Researcher: The target is a DUF447 family protein from an Archaeoglobi archaeon. Its site combines helices, loops and strands, with exposed hydrophobic side chains among charged ones.

Target sequence: MIEEFGIEKGIYEVIVTTKDLFNEFNAAPMGLISDESGFHFMIYTDTRTFTNIIETEELCVNFVFDPLLYVRSAFTRIPRDEFREEDGAVFLKDADAWIWGRARISEEGEPRRVDFIPEKSRIVRRVIRPVNRGFNSIIEATIHATRFILSGEERYLEWIKHHFAIVEKCGSSRDKEAMEELKKYIEDFSE

Starting minibinder, 63 residues: LPGNLTPQEAYRRLAAAAEDVDDYLERLEEYAQELEERGSPADLRLARFLREQVFWKRRAMAN

Folding the sequences together gives this model.
Amino acid sequence: MIEEFGIEKGIYEVIVTTKDLFNEFNAAPMGLISDESGFHFMIYTDTRTFTNIIETEELCVNFVFDPLLYVRSAFTRIPRDEFREEDGAVFLKDADAWIWGRARISEEGEPRRVDFIPEKSRIVRRVIRPVNRGFNSIIEATIHATRFILSGEERYLEWIKHHFAIVEKCGSSRDKEAMEELKKYIEDFSE
Amino acid sequence: LPGNLTPQEAYRRLAAAAEDVDDYLERLEEYAQELEERGSPADLRLARFLREQVFWKRRAMAN
Repeated sequence: MIEEFGIEKGIYEVIVTTKDLFNEFNAAPMGLISDESGFHFMIYTDTRTFTNIIETEELCVNFVFDPLLYVRSAFTRIPRDEFREEDGAVFLKDADAWIWGRARISEEGEPRRVDFIPEKSRIVRRVIRPVNRGFNSIIEATIHATRFILSGEERYLEWIKHHFAIVEKCGSSRDKEAMEELKKYIEDFSE
Repeated sequence: LPGNLTPQEAYRRLAAAAEDVDDYLERLEEYAQELEERGSPADLRLARFLREQVFWKRRAMAN
């Protein structure tokens, strides 16, 4: 089943969806690490993602290629109407595919290692996605922005400016829309 | 509640009894306090898990 996704050894940017014991849903971007031992995440313990995983021991991996949804998942609460449920799995309606399974939490560490054991998956749409440097630069700029918010280091702003230039040159209209929204989030946290 | 629950069993039972997330967190704290008063090594370990989850969940909700 998961072999159809072509996941090799590496780190893949995904959106993880979780729920708590009160059916409140959460979405957050993170790196899915694939190595010889399987799949895992490194998750900070002060996040909704982690506290939901503590309670349910479940998560869903979403393959998302909408740059605006990716940016929003990093900085905002995603509205409930963006989620769907299927047999206990909670996933994003606009994902190209999703993988649901169990989470096995390591006893210590910060960020905490969480092993992911896939149990079911669904390919929602089979779309060939040519590489777009503008889309890739939205991903990179979003990561730098989250690190800027944590650290305050100005070097992240310089790297974000570099990526915004690539978005202007190479990005789709949706990538440019995501860039404008990301600029607003950066300004809000800087002030 | 019994003193030999896993943390996940405690979360599920207390969530099922609670009216909302705030009530759930209060119930976790109350149960942790009862476990601390019992004082066995197993009770104290479970109480620590419950108190850590309350702490992290409140921080996450504030974000």

Modeller: All structures and binding outcomes here are predicted from modelled complexes, not measured.

Researcher: Binder D20, in a loop, only grazes target F22. Would D20I make binding worse or better?

Modeller: Far worse, by prediction. The variant has no reliable bound position, so its contacts cannot explain why.

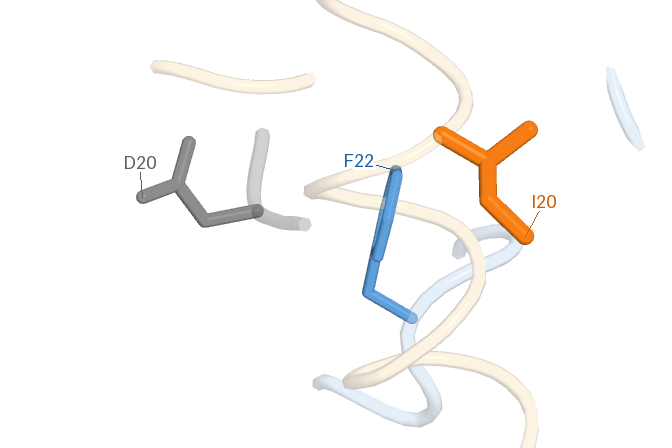
D20I near target F22, overlaid on the earlier pose, with the old side chain gray, the new one orange and target residues blue. Only one of the repeated predictions is pictured each time, with dashes for its possible hydrogen bonds; some don't hold up in repeat predictions, and the text doesn't count them.

Researcher: In the binder's first helix, Y11 rests against target I54. What verdict would you give Y11L?

Modeller: Favourable; predicted binding goes up, making this the best design so far. L11 meets target E55, and binder F49 reaches I54, although binder Q8 loses its hydrogen bond to that residue's backbone. The smaller leucine may let its neighbours settle closer.

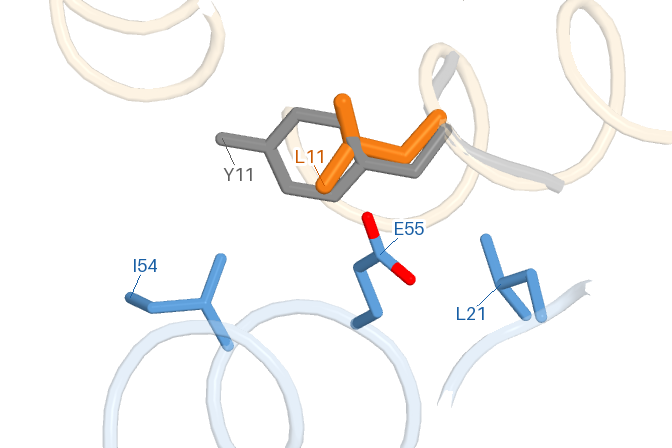
Y11L with target L21, I54 and E55.

Researcher: Binder K57, in the third helix, forms salt bridges with target D20 and E55. Does K57Y help or hurt?

Modeller: It hurts predicted binding badly. Tyrosine hydrogen-bonds to target D20 and R48, but the salt bridges vanish, as do hydrogen bonds from binder Q53 and A60. This acidic patch probably favours a positive charge.

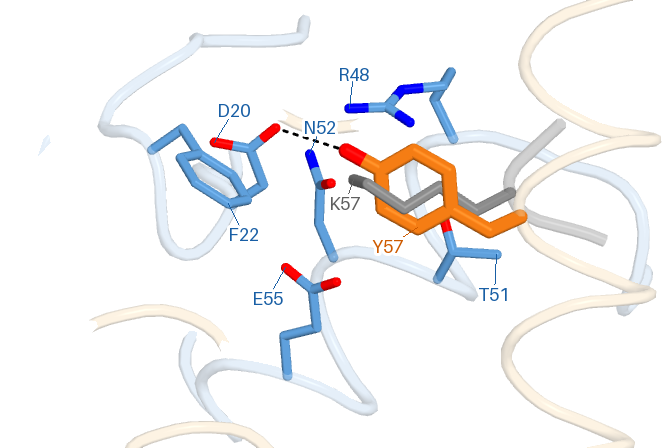
K57Y with target D20, R48 and E55.

Researcher: Binder D20 skims target F22, and binder R59 pairs with target D46. What happens with D20R plus R59I?

Modeller: Predicted binding gets much weaker. R20 still only skims F22, and I59 hardly reaches D46. The lost salt bridge may contribute, but neither mutation is isolated.

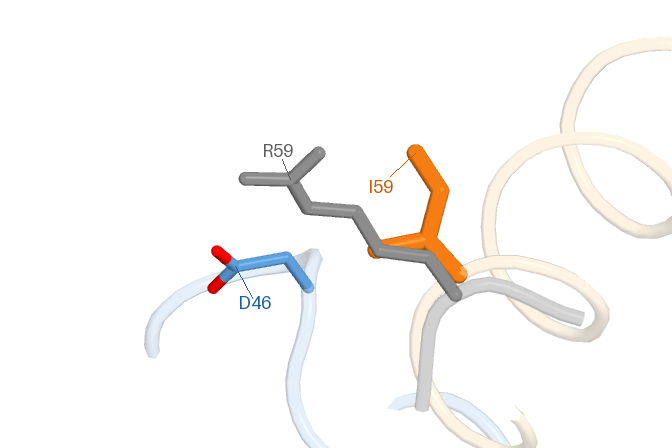
R59I beside target D46.

Researcher: Binder Q53, in the third helix, touches target I54 and hydrogen-bonds to E55 and the T51 backbone. Would Q53W be worse or better?

Modeller: Far worse, the prediction says. Tryptophan lies against I54 and E55 without glutamine's hydrogen bonds. Binder V21 loses target F22 and binder Y24 loses E55, suggesting that the bulky ring displaces the second helix.

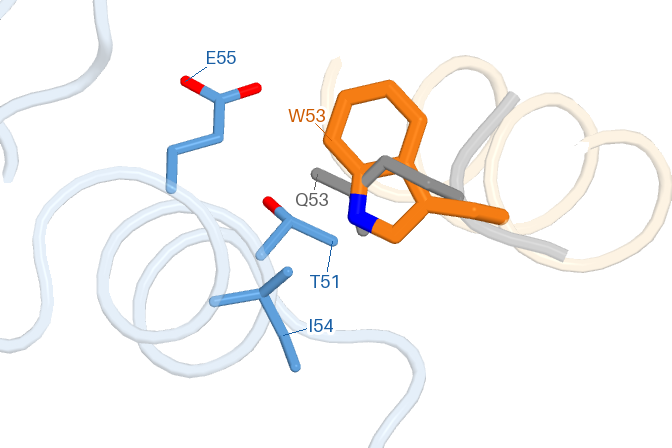
Q53W with target T51, I54 and E55.

Researcher: Binder A15 nestles against target L21 and F22, while binder Y24 touches F22 and hydrogen-bonds to target E55. Your verdict on A15M with Y24F?

Modeller: Very unfavourable; predicted binding drops, with no dependable complex. Methionine might crowd a tight space, and phenylalanine lacks the hydrogen-bonding hydroxyl, but their effects cannot be separated.

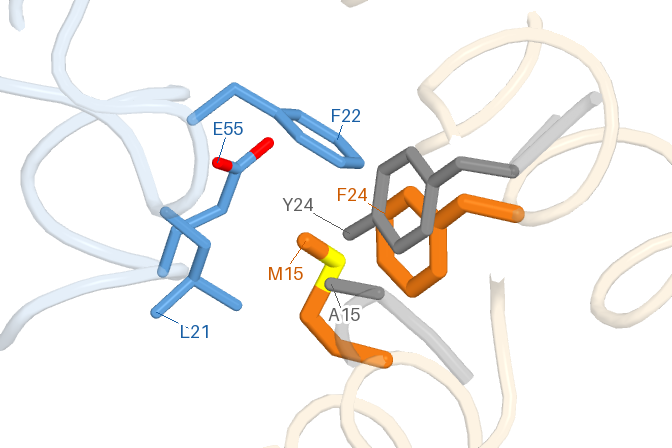
Y24F and A15M with target L21, F22 and E55.

Researcher: Does Q53K help or hurt, replacing the glutamine that contacts target T51, I54 and E55?

Modeller: It hurts greatly in the prediction, and the binder's placement becomes uncertain. A nearby glutamate is apparently not enough to make lysine fit.

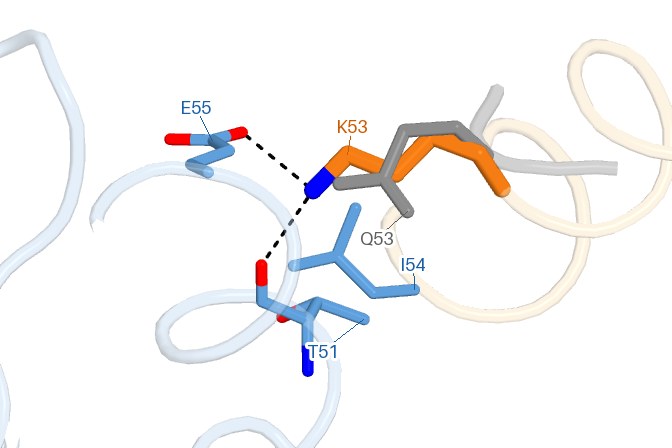
Q53K with target T51, I54 and E55.

Researcher: Binder V21 leans on target F22, and binder A60 touches target R48, bonding to it through its backbone. What happens with V21F and A60E?

Modeller: Expected binding gets far weaker, and no convincing arrangement emerges. Either the added bulk or the new charge could be responsible.

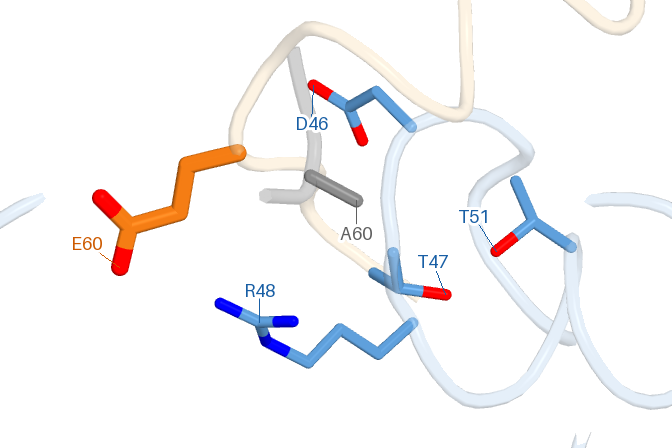
A60E overlaid on the earlier pose, with target D46, T47, R48 and T51.

Researcher: Would Q53F make binding worse or better than glutamine, with its hydrogen bonds to target T51 and E55?

Modeller: Better, as predicted, so it joins Y11L in the best design so far. Phenylalanine covers target T51, I54 and E55. Binder W56 trades target D46 for F50 and I54, and binder K57 shifts its packing from E55 to T51. Hydrophobic burial seems to outweigh the lost hydrogen bonds, with a ring that fits where tryptophan may be too large.

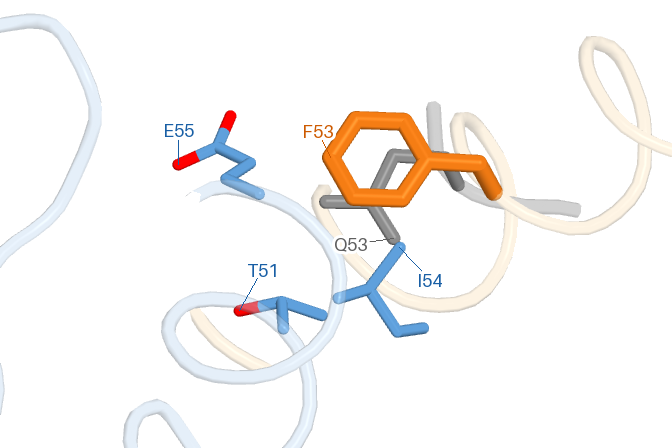
Q53F with target T51, I54 and E55.

Researcher: Binder R12 rests on target L21, and binder Y24 still contacts target F22 and E55. Your verdict on R12K with Y24M?

Modeller: Unfavourable; computed binding goes down. K12 scarcely reaches L21, and M24 keeps F22 without bonding to E55. Binder L11 and F53 also lose some packing. Either mutation could loosen the interface.

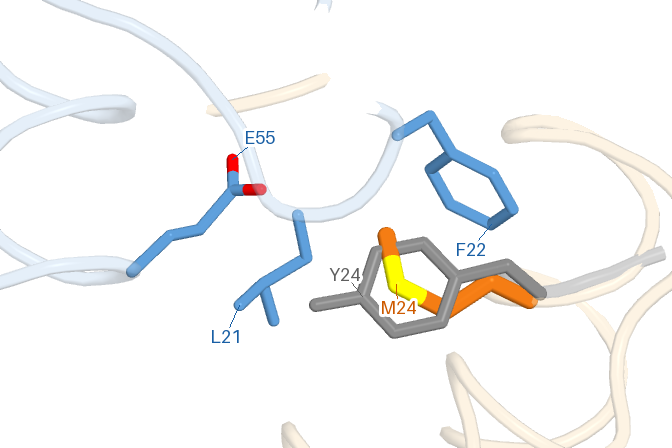
Y24M with target L21, F22 and E55.

Researcher: Binder Y24 hydrogen-bonds to target E55, and binder R59 forms a salt bridge with target D46. Does Y24L with R59N help or hurt?

Modeller: Neither; predicted binding is about level, and the pair is not kept. L24 retains target F22, but both polar links go, along with some first-helix packing. Meanwhile, binder M61 and A62 gain backbone hydrogen bonds to target D46, and A62 to R48, which may compensate.

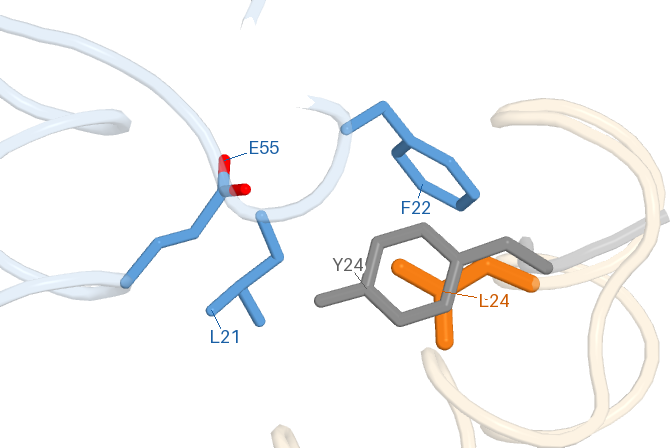
Y24L with target L21, F22 and E55.

Researcher: Binder F53 spans target T51, I54 and E55. What happens if we go with F53I?

Modeller: Modelled binding gets much weaker. Isoleucine reaches only I54, and binder W56 leaves target F50 and I54 for D46. Hydrophobicity alone seems insufficient; the phenyl ring's shape and reach probably matter.

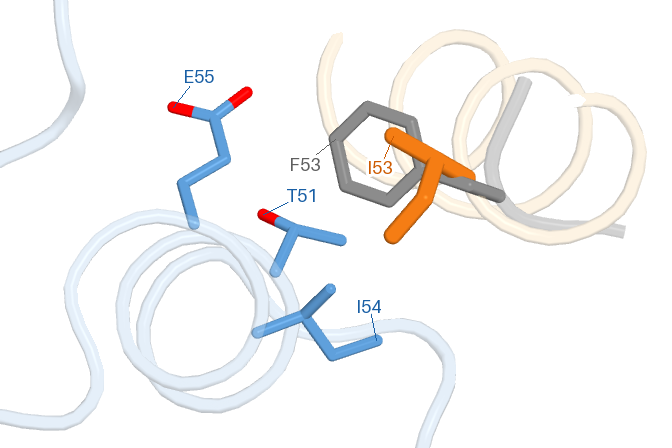
F53I with target T51, I54 and E55.

Researcher: Binder Y24 sits against target F22 while bonding to E55. Would Y24H be worse or better?

Modeller: Far worse, by prediction. Histidine keeps those contacts and also touches target D20, but the binder shifts, separating its L11 from target E55 and breaking the bond from its N63 to target D46. The shorter side chain may preserve its own contacts at the expense of others.

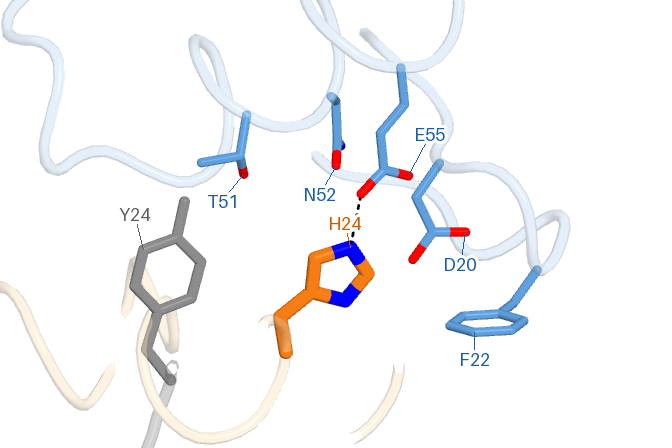
Y24H with target D20, F22 and E55, the old binder overlaid on the new pose.

Researcher: Binder Q8 touches target E57, and binder L11 touches target E55. Your verdict on Q8R with the reversion L11Y?

Modeller: Unfavourable; predicted binding falls. R8 gains a salt bridge to E57 and a hydrogen bond to the target's T56 backbone, but approaches the positive target R102. Y11 returns to target I54, while binder F49 and R12 lose their packing. Repulsion or the restored tyrosine could be the cost; the latter agrees with Y11L.

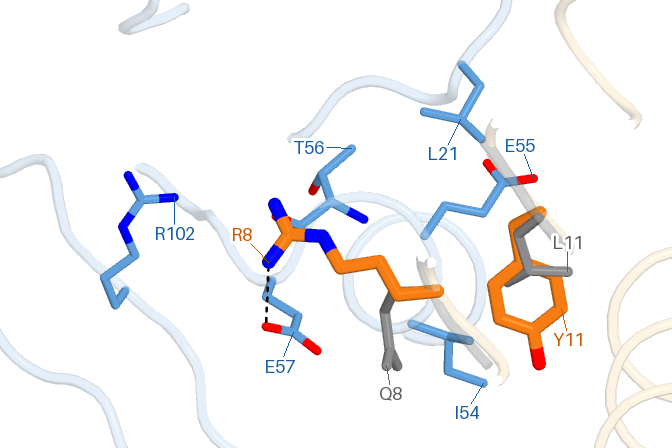
Q8R and L11Y with target I54, E55, T56, E57 and R102.

Researcher: Binder L1 and A62, at opposite ends of the chain, make no lasting target contact. Does L1M with A62R help or hurt?

Modeller: It helps predicted binding, and both enter the best design so far. M1 stays unengaged. R62 forms a salt bridge with target D46, touches T47 and bonds backbone to backbone with D46 and R48. Binder Q8, M61 and N63 gain hydrogen bonds, while W56, R59 and A60 lose some packing. An anchored tail is the likely reason, though A62R is not isolated.

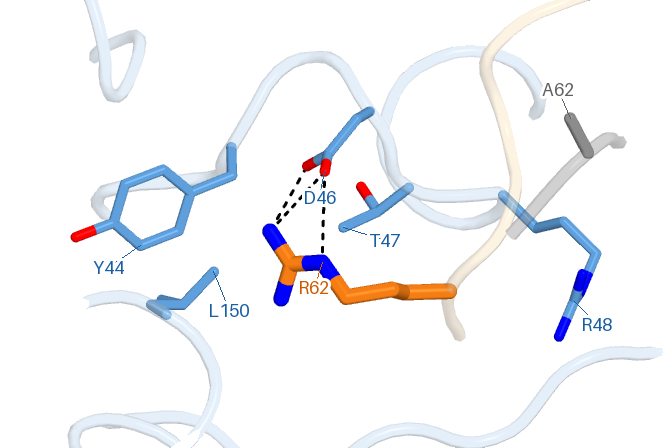
A62R with target D46, T47 and R48, the old binder overlaid on the new pose.

Researcher: Binder K57 now pairs with target D20 and lies against T51. What happens with K57V?

Modeller: Predicted binding weakens sharply, leaving no trustworthy placement. Valine has neither lysine's reach nor its charge, and together with K57Y this suggests that the salt bridge matters.

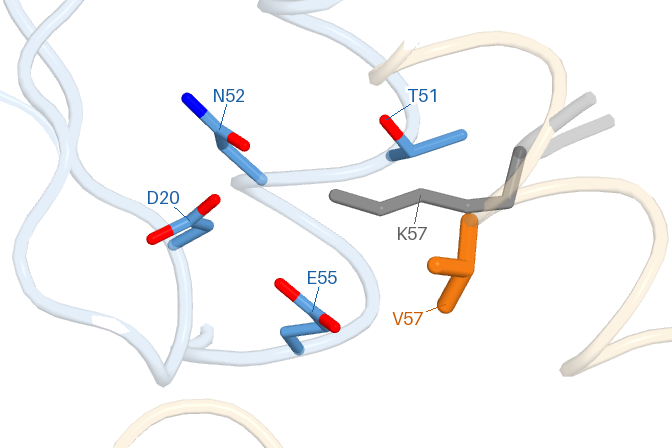
K57V overlaid on the earlier pose, with target D20, T51, N52 and E55.

Researcher: Binder D20 brushes target F22, and binder M61 bonds to the backbone of target D46. Would D20E with M61V be worse or better?

Modeller: Neither, according to the prediction, so they are not carried forward. Both contacts persist, plausibly because glutamate preserves the charge and a backbone hydrogen bond does not require methionine.

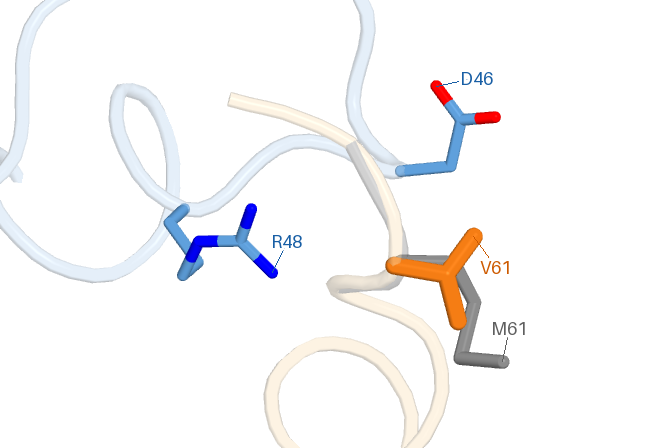
M61V with target D46 and R48.

Researcher: Binder N63 touches target N26 and A28, with hydrogen bonds to N26, A27, R48, T49, S73 and T76. Your verdict on N63M?

Modeller: Unfavourable; expected binding goes down. M63 makes only a backbone hydrogen bond to R48, and binder M61 and R62 lose their backbone bonds to target D46, although some earlier contacts return. Asparagine's small amide probably secures the tail in a polar niche that methionine cannot satisfy.

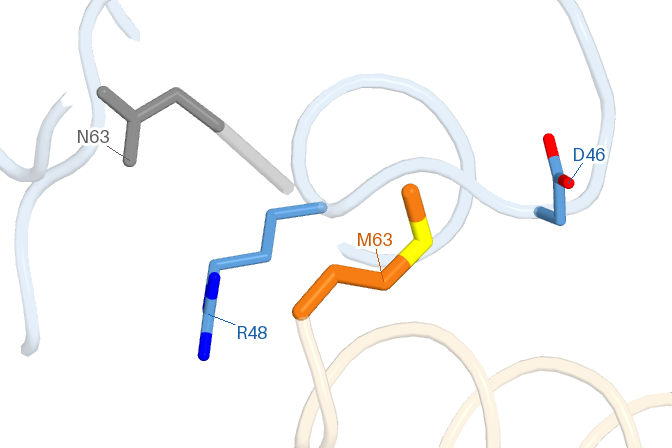
N63M with target D46 and R48, the old binder overlaid on the new pose.

Researcher: Which design is best overall?

Modeller: The one carrying L1M, Y11L, Q53F and A62R. It is predicted to bind far better than the start, with a confidently modelled interface.

Final sequence: MPGNLTPQEALRRLAAAAEDVDDYLERLEEYAQELEERGSPADLRLARFLREFVFWKRRAMRN

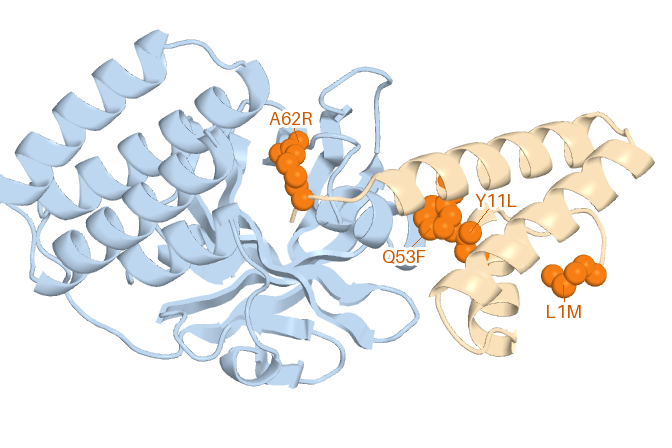
The final complex, with the target pale blue, the binder pale orange and side chains that differ from the start as orange spheres.

Researcher: What does this target want from a binder?

Modeller: The predictions favour closely fitted hydrophobic packing on the target helix bearing F50, T51, I54 and E55. That means phenylalanine at binder position 53 and leucine at 11, supported by F49 and W56. Beside them, binder R12, A15, V21 and Y24 cover target L21 and F22.

They also favour lysine at binder position 57, reaching target D20, and a tail whose backbone bonds along target D46 to T49. There, binder R62 supplies a positive charge and N63 a small amide, while position 61 appears to accept valine.

They argue against tryptophan, isoleucine or lysine at binder position 53, uncharged replacements at 57, histidine at 24, isoleucine at 20 and methionine at 63. Extra bulk at 15 or 21 is suspect too, though that evidence comes only from paired mutations.